# Substitutions in a minibinder against a Leotiomyceta NAD(P)-binding protein

The target was an NAD(P)-binding protein from Leotiomyceta.

Target sequence: MSLYLLTGAARGIGLEIARQLTSNSSTTVIAIVRTISHELADLEKQRPNLHIIISDLSSLDKIANIGIQLPTILRDRKITHVINNAAIVAGPDSHPLALSAFDFTENMAINVLAPAKVVEAALPFLSSDGIIVNITSGIASLELVTNGTIPPNVTAYSISKAALNMYTVHLAMHLKGKNRVVCLDPGHVKTRLGGNGASVETSDSAKGVIAVVEGLSNDEVGDKETGRARFLNFLGEEVPW

Starting minibinder, 77 residues: MAVETIYLEPTDEPDRWAGQKDYDDGTWVYVEVWIDDDGRFRYKLQVSDPEKFRGLEASVSIDPDDDNDLMVRYRYR

This is the structural model for those sequences.
């Protein structure tokens, strides 16, 4: 019986992950959102296996409060999956020779520190076979940017996703023999800034993310025992660091 | 201080958005965002009380999955 803690569930890929997961009545989702969108509220009415915690991920006190609220929802159950999906792109025009201090700080706070603090809040309730998934991006890959596959855009955001990858590597080693920890690229959703090379529909990305995460539950090998984080995309393929 | 968010709405002009945050004390922060001829996001802020909002720092932010969540995040002293 799977129980997911999922951030960024009010819209986009996060909402679709929550929708697909809760279509299985044996799966429970605890959605962490800053505000409850109309769509999420409608889903909650239909899905008794969906619970909502309101938390502003720019506030460390609000993140810590997630851990205080969890026992009431969990009772004697354990979290089987943590998905850190919430993110922002602060300063979408950033480039290496004009990094705004405020943009840089915002990307780091929301895309790196907040996931770390969510893990801190959730870890006491995480099952012994539980999995931590940090949604990063192919743009975090030093190799794919260096070899020209991904253009060097959105510098501040890209740095934050590379930092989240490094955090994930450290966390996996810290949790060696306990919990699996992975970086997951959800694919490139078509945006004004993201270009068109590999547009992915939200539903296909969500389906792929779920399939990869559930496939990790079946994988007896290596990751947990060695403390080695993996960098995967929503198709289950390795992404170079 | 805590970071504030203004979610933006389209204006009648293409590639231009605006929004405003009102505070209980009658002060406000207004922002316009547009895309310039080079395709870059630009913004303009107006504040009702320059002393209250002194040192204001701001960024244009988007949701990586959905361009429709255009916002400005800011803080002041």
């Amino acid at each position: 019986m799977s129980l997911y803690l999922l951030t960024g569930a009010a819209r986009g890929i996060g909402l679709e992950i929550a929708r697909q997961l809760t279509s299985n009545s044996s799966t429970t989702v605890i959605a962490i959102v800053r505000t409850i969108s109309h769509e999420l509220a409608d889903l909650e009415k239909q899905r008794p296996n969906l619970h909502i915690i309101i938390s502003d991920l720019s506030s460390l006190d609000k993140i810590a409060n997630i851990g205080i609220q969890l026992p009431t929802i969990l009772r004697d159950r354990k979290i089987t999956h943590v998905i850190n999906n919430a993110a922002i792109v602060a300063g979408p025009d950033s480039h290496p020779l004009a990094l705004s201090a405020f943009d840089f700080t915002e990307n780091m706070a929301i895309n790196v520190l907040a996931p770390a603090k969510v893990v801190e809040a959730a870890l006491p309730f995480l099952s012994s076979d539980g999995i931590i998934v940090n949604i990063t991006s192919g743009i975090a890959s030093l190799e794919l940017v260096t070899n020209g596959t991904i253009p060097p855009n959105v510098t501040a955001y890209s740095i934050s996703k590379a930092a989240l990858n490094m955090y994930t590597v450290h966390l996996a080693m810290h949790l060696k023999g306990k919990n699996r920890v992975v970086c997951l690229d959800p694919g490139h959703v078509k945006t004004r800034l993201g270009g068109n090379g590999a547009s992915v529909e939200t539903s296909d990305s969500a389906k792929g993310v779920i399939a990869v995460v559930e496939g990790l539950s079946n994988d007896e090998v290596g990751d947990k025992e060695t403390g080695r984080a993996r960098f995967l995309n929503f198709l289950g393929e390795e992404v170079p660091w | 201080m805590a970071v504030e968010t203004i979610y933006l709405e389209p204006t009648d002009e293409p590639d231009r958005w605006a929004g405003q945050k009102d505070y209980d004390d009658g002060t406000w922060v207004y922002v316009e965002v547009w895309i310039d001829d080079d395709g870059r996001f630009r913004y303009k802020l107006q504040v009702s009380d320059p002393e209250k909002f002194r040192g204001l720092e701001a960024s244009v932010s988007i949701d990586p999955d959905d361009d429709n969540d255009l916002m400005v995040r800011y803080r002041y002293r």

However plausible they look, the structures and binding effects described here were computed, not measured.

## Trial 1: Phe41Tyr and Ser61Ala

The Phe41Tyr, Ser61Ala variant was predicted to bind more tightly than the starting design and became the current lead. On binder strand 4, Tyr41 still lay against target Pro92 and Asp93, but exchanged contact with Leu193 for a hydrogen bond to Arg192. On strand 5, Ala61 settled against target Ala90, which serine had only grazed. Either the added hydroxyl or the small nonpolar contact could have helped.

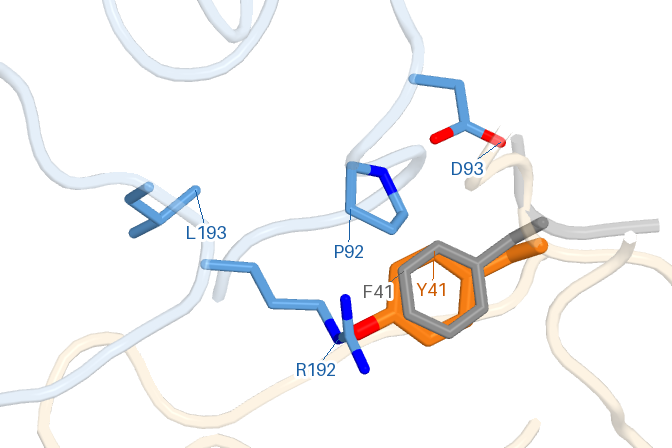
Phe41Tyr, with the old side chain gray, the new one orange, and target Pro92, Asp93, Arg192 and Leu193 blue. In every panel, a dashed line is a polar contact in that particular model; the text follows the consensus of the predictions, so the two can differ.

## Trial 2: Tyr7Asp, Ile35Gln and Ala61Leu

Predicted binding after Tyr7Asp, Ile35Gln and Ala61Leu appeared about unchanged, so the current lead stayed. Asp7, on binder strand 1, formed a salt bridge with target Arg34, and Leu61 reached target Ile88 as well as Ala90. On strand 3, Gln35 lost most of isoleucine's contact with target Arg192. Gains and losses may have cancelled.

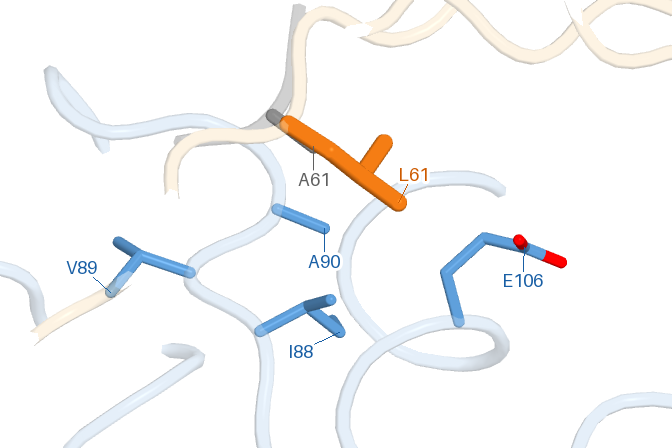
Ala61Leu beside target Ile88, Val89, Ala90 and Glu106.

## Trial 3: Tyr41Ile

Tyr41Ile was predicted to destabilize the complex and was dropped. Isoleucine kept the backbone hydrogen bond to target Asp93 and touched Leu193, but had no hydroxyl to offer Arg192. Binder Arg40 and Val60 also lost their packing against target Asp93 and Pro92, respectively. A short, branched side chain seemed a poor replacement for the tyrosine.

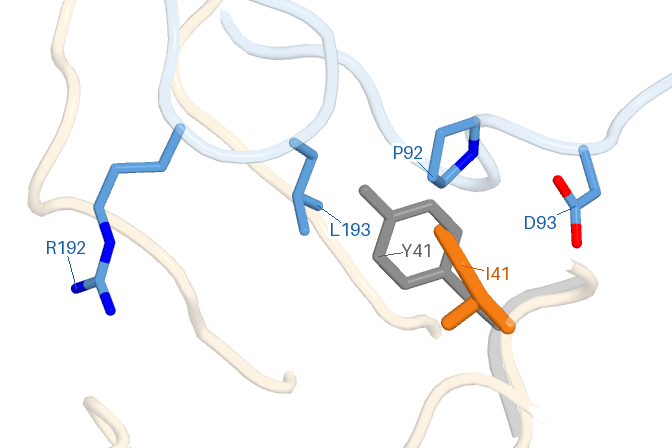
Tyr41Ile with target Pro92, Asp93, Arg192 and Leu193.

## Trial 4: Pro14Asp, Ile35Leu and Arg75Glu

The variant carrying Pro14Asp, Ile35Leu and Arg75Glu was expected to bind less tightly than the current lead and was set aside. Binder loop position 14 made no lasting target contact in either form. Leu35 lost the contact with target Arg192, while Glu75, on strand 6, stayed against target Phe102 with its charge reversed. The lost packing and the reversal were both possible causes.

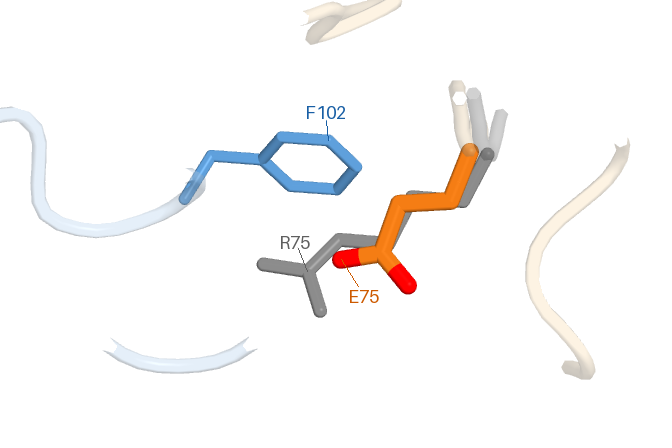
Arg75Glu beside target Phe102.

## Trial 5: Ala58Ile, Met71Tyr and Arg75Glu

After Ala58Ile, Met71Tyr and Arg75Glu, computed binding appeared reduced, and none was kept. Binder position 58, on strand 5, still only brushed target Phe102. On strand 6, Tyr71 rested on target Ile88 as methionine had, and Glu75 remained against Phe102. Binder Ala61 lost contact with target Ala90. Sharing an outcome with the previous trial made Arg75Glu a suspect, though neither trial isolated it.

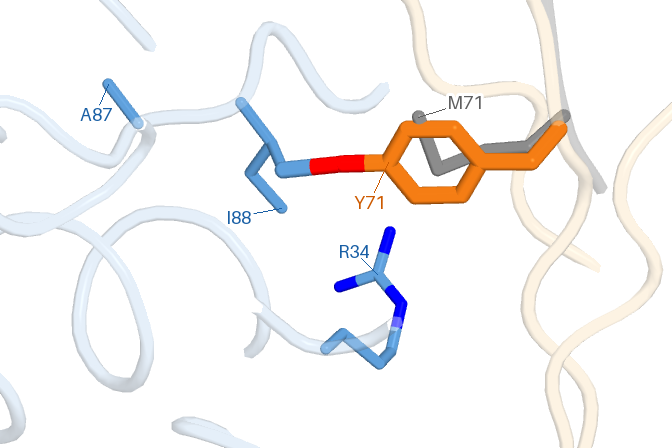
Met71Tyr with target Arg34, Ala87 and Ile88.

## Trial 6: Tyr7Asp

Tyr7Asp alone stabilized the modelled complex and joined the current lead. Tyrosine had leaned on target Arg34 and hydrogen-bonded to it, whereas aspartate made a salt bridge. Pairing opposite charges was apparently worth more than the ring's packing. In hindsight, Ile35Gln, Ala61Leu or both had probably offset this benefit in trial 2.

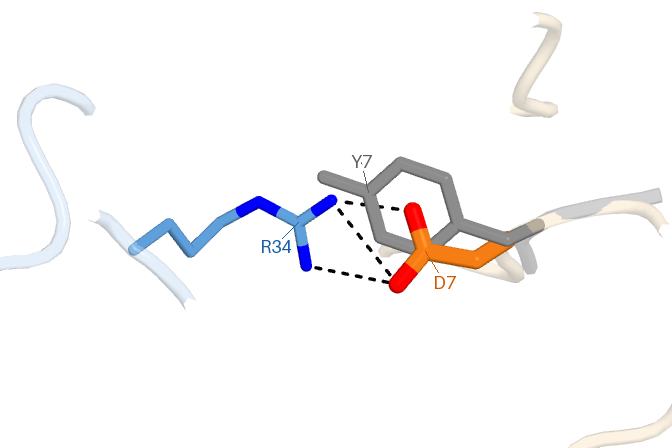
Tyr7Asp beside target Arg34.

## Trial 7: Asp67His and Arg75Asn

The complex with the Asp67His, Arg75Asn variant was predicted to be weaker than the current lead's, so both substitutions were discarded. In a binder loop, Asp67 had held target Arg192 through packing, a salt bridge and a hydrogen bond to its backbone. Histidine retained only the neighbouring contact with target Thr191. The shorter Asn75 hardly reached target Phe102, and binder Ile62 lost target Leu193. Either substitution could have accounted for the decline.

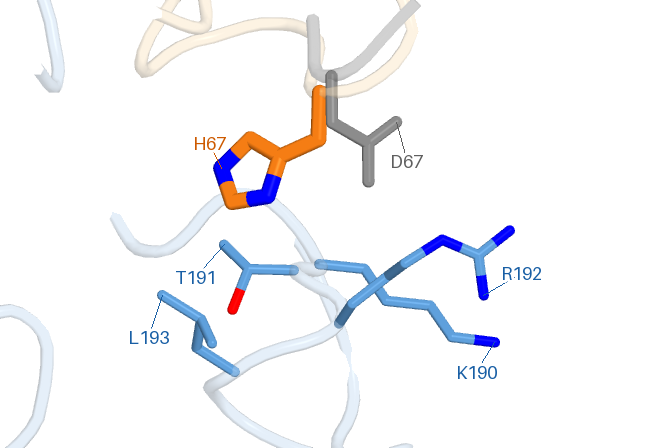
Asp67His with target Lys190, Thr191, Arg192 and Leu193.

## Trial 8: Asp65Ser

Binding after Asp65Ser was tentatively predicted to be unchanged, and the current lead kept Asp65. In this binder loop, serine preserved both the hydrogen bond to the backbone of target Ile13 and the packing against Ile13 and Val189. A small hydrogen-bonding side chain seemed sufficient here, with or without a charge.

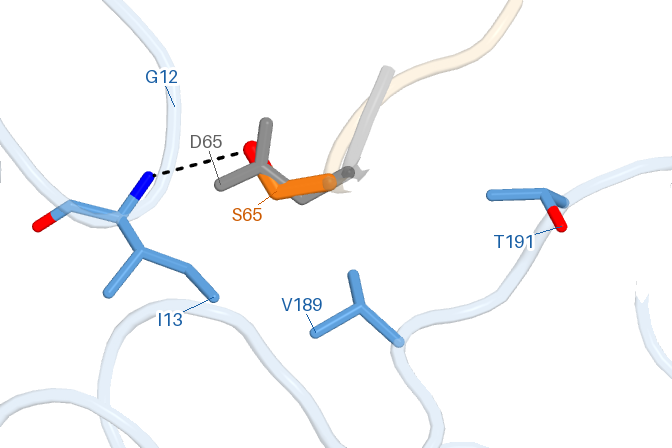
Asp65Ser with target Gly12, Ile13, Val189 and Thr191.

## Trial 9: Arg75Glu

By itself, Arg75Glu was computed to destabilize the complex and was rejected. Both side chains lay against target Phe102, so the contacts did not explain the result. One inference was that glutamate sat poorly near the target's acidic Asp103 and Glu106. This substitution could have contributed to the declines in trials 4 and 5, although that did not prove its companions harmless.

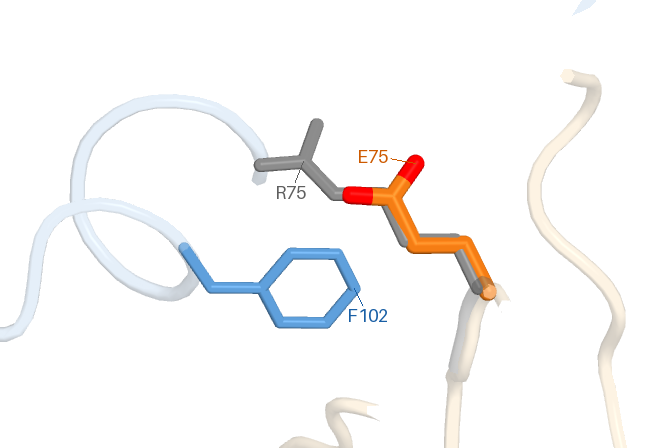
Arg75Glu with target Phe102.

## Trial 10: Val3Tyr and Ile62Met

The Val3Tyr, Ile62Met variant was predicted to hold the target less tightly than the current lead and went no further. Binder loop residue 3 still touched target Phe102 and Glu106. On strand 5, Met62 kept the backbone hydrogen bond with target Val89 and the packing against Val89, Pro92 and Leu193. Only binder Ala61's contact with target Ile88 disappeared. The bulkier tyrosine or more flexible methionine may have fitted less well, but the contacts offered little explanation.

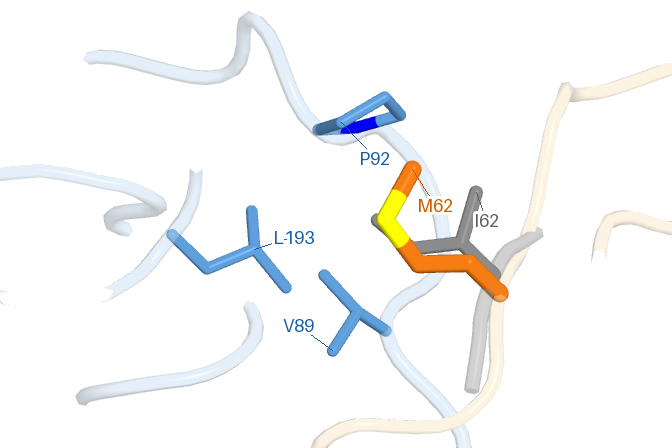
Ile62Met with target Val89, Pro92 and Leu193.

## Trial 11: Tyr41Phe and Pro64Ala

Modelled binding after Tyr41Phe and Pro64Ala looked weaker, leaving the current lead in place. Phe41 regained target Leu193. In the binder loop after strand 5, Ala64 made a backbone hydrogen bond with target Ala87 but gave up proline's contacts with Ile88 and Val89. Binder Ile35, Ala61 and Ile62 also lost packing. The rigid proline ring may have helped seat this stretch, though its effect could not be separated from that of removing the hydroxyl at 41.

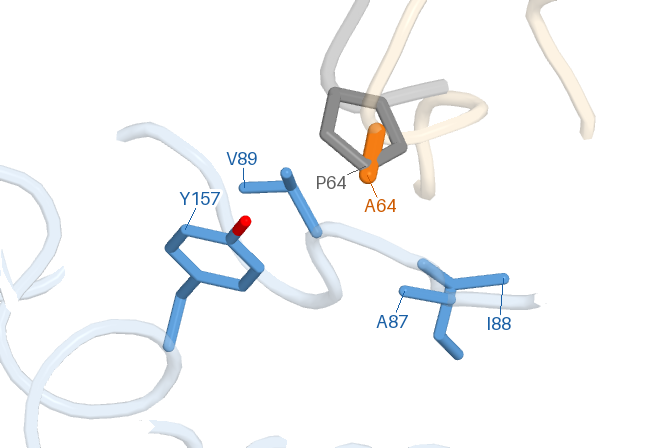
Pro64Ala with target Ala87, Ile88, Val89 and Tyr157.

## Trial 12: Ala2Thr, Arg40Lys and Tyr74Phe

Together, Ala2Thr, Arg40Lys and Tyr74Phe were predicted to stabilize the complex, and all three entered the current lead. Binder loop position 2 still had no persistent target contact. Lys40, on strand 4, kept a positive side chain against target Asp93, and position 74, on strand 6, still only skimmed target Phe102. Binder Asp65 lost contact with target Val189. None of this explained the gain, and no single substitution could be credited.

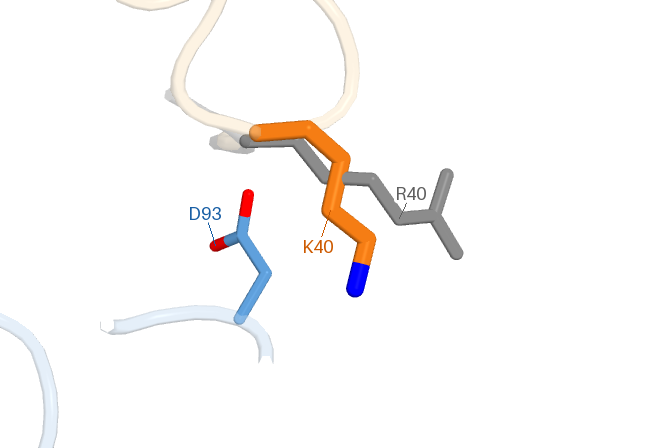
Arg40Lys beside target Asp93.

## Trial 13: Asp7Tyr, Ile35Leu and Asp65Ser

With Asp7Tyr, Ile35Leu and Asp65Ser, the design was expected to bind less tightly than the current lead and was not kept. Tyr7 lost the salt bridge to target Arg34, Leu35 lost target Arg192, and Ser65 this time made no hydrogen bond to target Ile13. Binder Asp15 also lost its salt bridge to Arg192. New contacts, including those from binder Trp17 and Asn68 to that arginine, evidently did not compensate. Trial 6 made the reversion at position 7 a likely contributor.

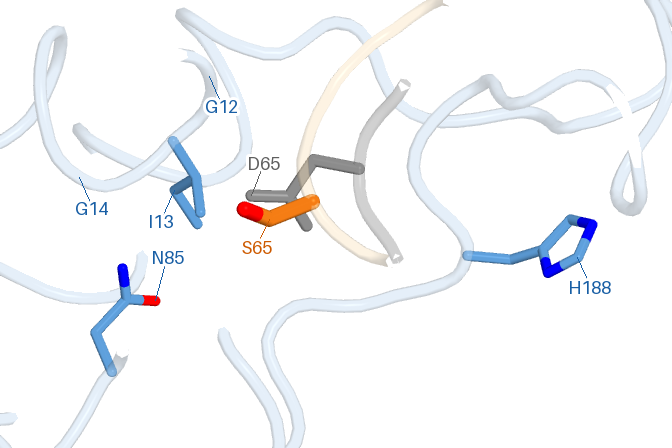
Asp65Ser with target Gly12, Ile13, Gly14, Asn85 and His188.

## Trial 14: Tyr41Phe

Predicted binding after Tyr41Phe alone appeared reduced, so tyrosine stayed. Phenylalanine kept target Pro92 and the backbone hydrogen bond to Asp93, but its packing shifted from Asp93 to Leu193. Binder Glu57 also lost target Phe102. This isolated a benefit of the hydroxyl, yet the current lead lacked the hydrogen bond from Tyr41 to target Arg192 seen in trial 1. The hydroxyl may instead have influenced how the ring sat in its partly polar surroundings.

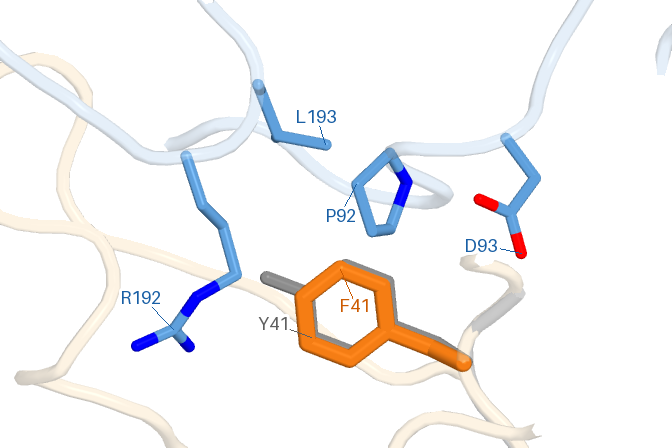
Tyr41Phe with target Pro92, Asp93, Arg192 and Leu193.

## Trial 15: Lys52Arg

Lys52Arg left the predicted stability of the complex about the same and was not adopted. Neither side chain at this binder loop position made sustained contact with the target, and both were positive, which probably explained the indifference.

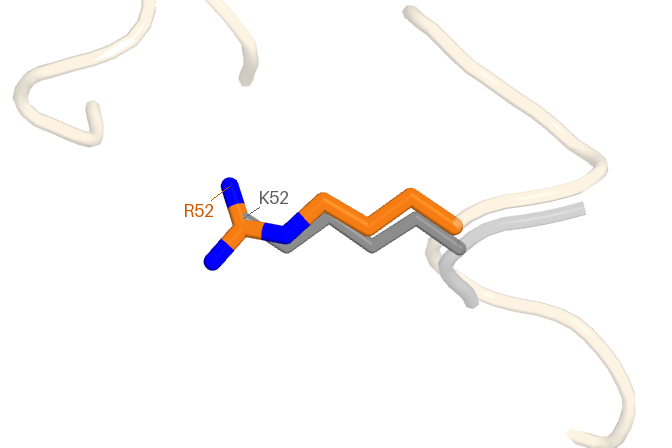
Lys52Arg, with no target residue near enough to be drawn.

## Trial 16: Ala61Val

The Ala61Val variant was predicted to bind about as tightly as the current lead, which kept alanine. From binder strand 5, both side chains touched target Ile88 and Ala90. The site seemed to accommodate a little more nonpolar bulk without rewarding it.

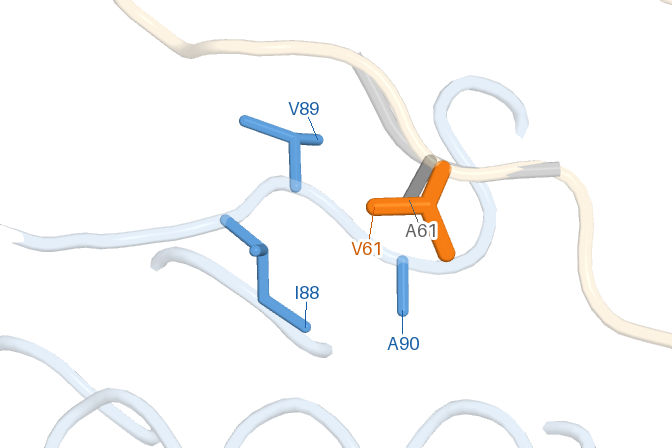
Ala61Val with target Ile88, Val89 and Ala90.

## The final design and what the predictions favored

The best design came from trial 12 and was predicted to bind far better than the start. It carried Ala2Thr, Tyr7Asp, Arg40Lys, Phe41Tyr, Ser61Ala and Tyr74Phe.

Final sequence: MTVETIDLEPTDEPDRWAGQKDYDDGTWVYVEVWIDDDGKYRYKLQVSDPEKFRGLEASVAIDPDDDNDLMVRFRYR

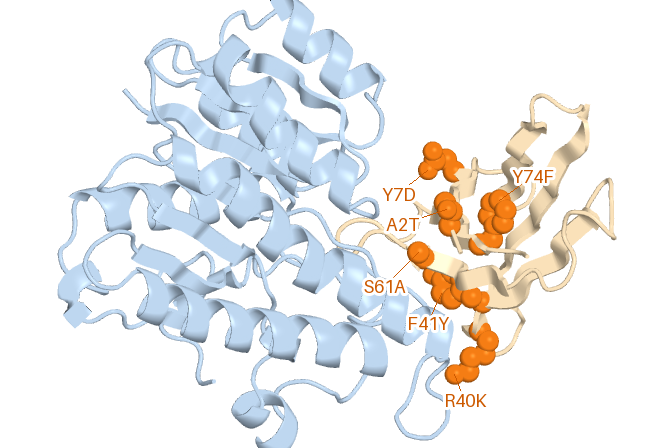
The final complex, with the target pale blue, the binder pale orange and side chains that differ from the start as orange spheres.

The predictions favored a binder whose strand 5 paired with a target loop, through backbone hydrogen bonds from binder Val60 and Ile62 to target Gly91 and Val89. Nonpolar side chains accompanied that pairing: alanine or valine at binder position 61, isoleucine at 62 and proline at 64.

Single substitutions gave the clearest preferences: aspartate at binder position 7 facing target Arg34, tyrosine at 41 against target Pro92 and Asp93, and arginine over glutamate at 75 beside target Phe102. Complementary charges recurred in the final model, with binder Asp15 and Asp67 meeting target Arg192, binder Asp69 meeting target Arg11, and binder Arg73 meeting target Glu106. Binder position 65 accepted either aspartate or serine when changed alone.

The predictions argued against giving the binder glutamate at 75, tyrosine at 7, or phenylalanine or isoleucine at 41. They also suggested caution in replacing its Val3, Ile35, Ile62, Pro64 or Asp67, although that evidence came only from combined substitutions.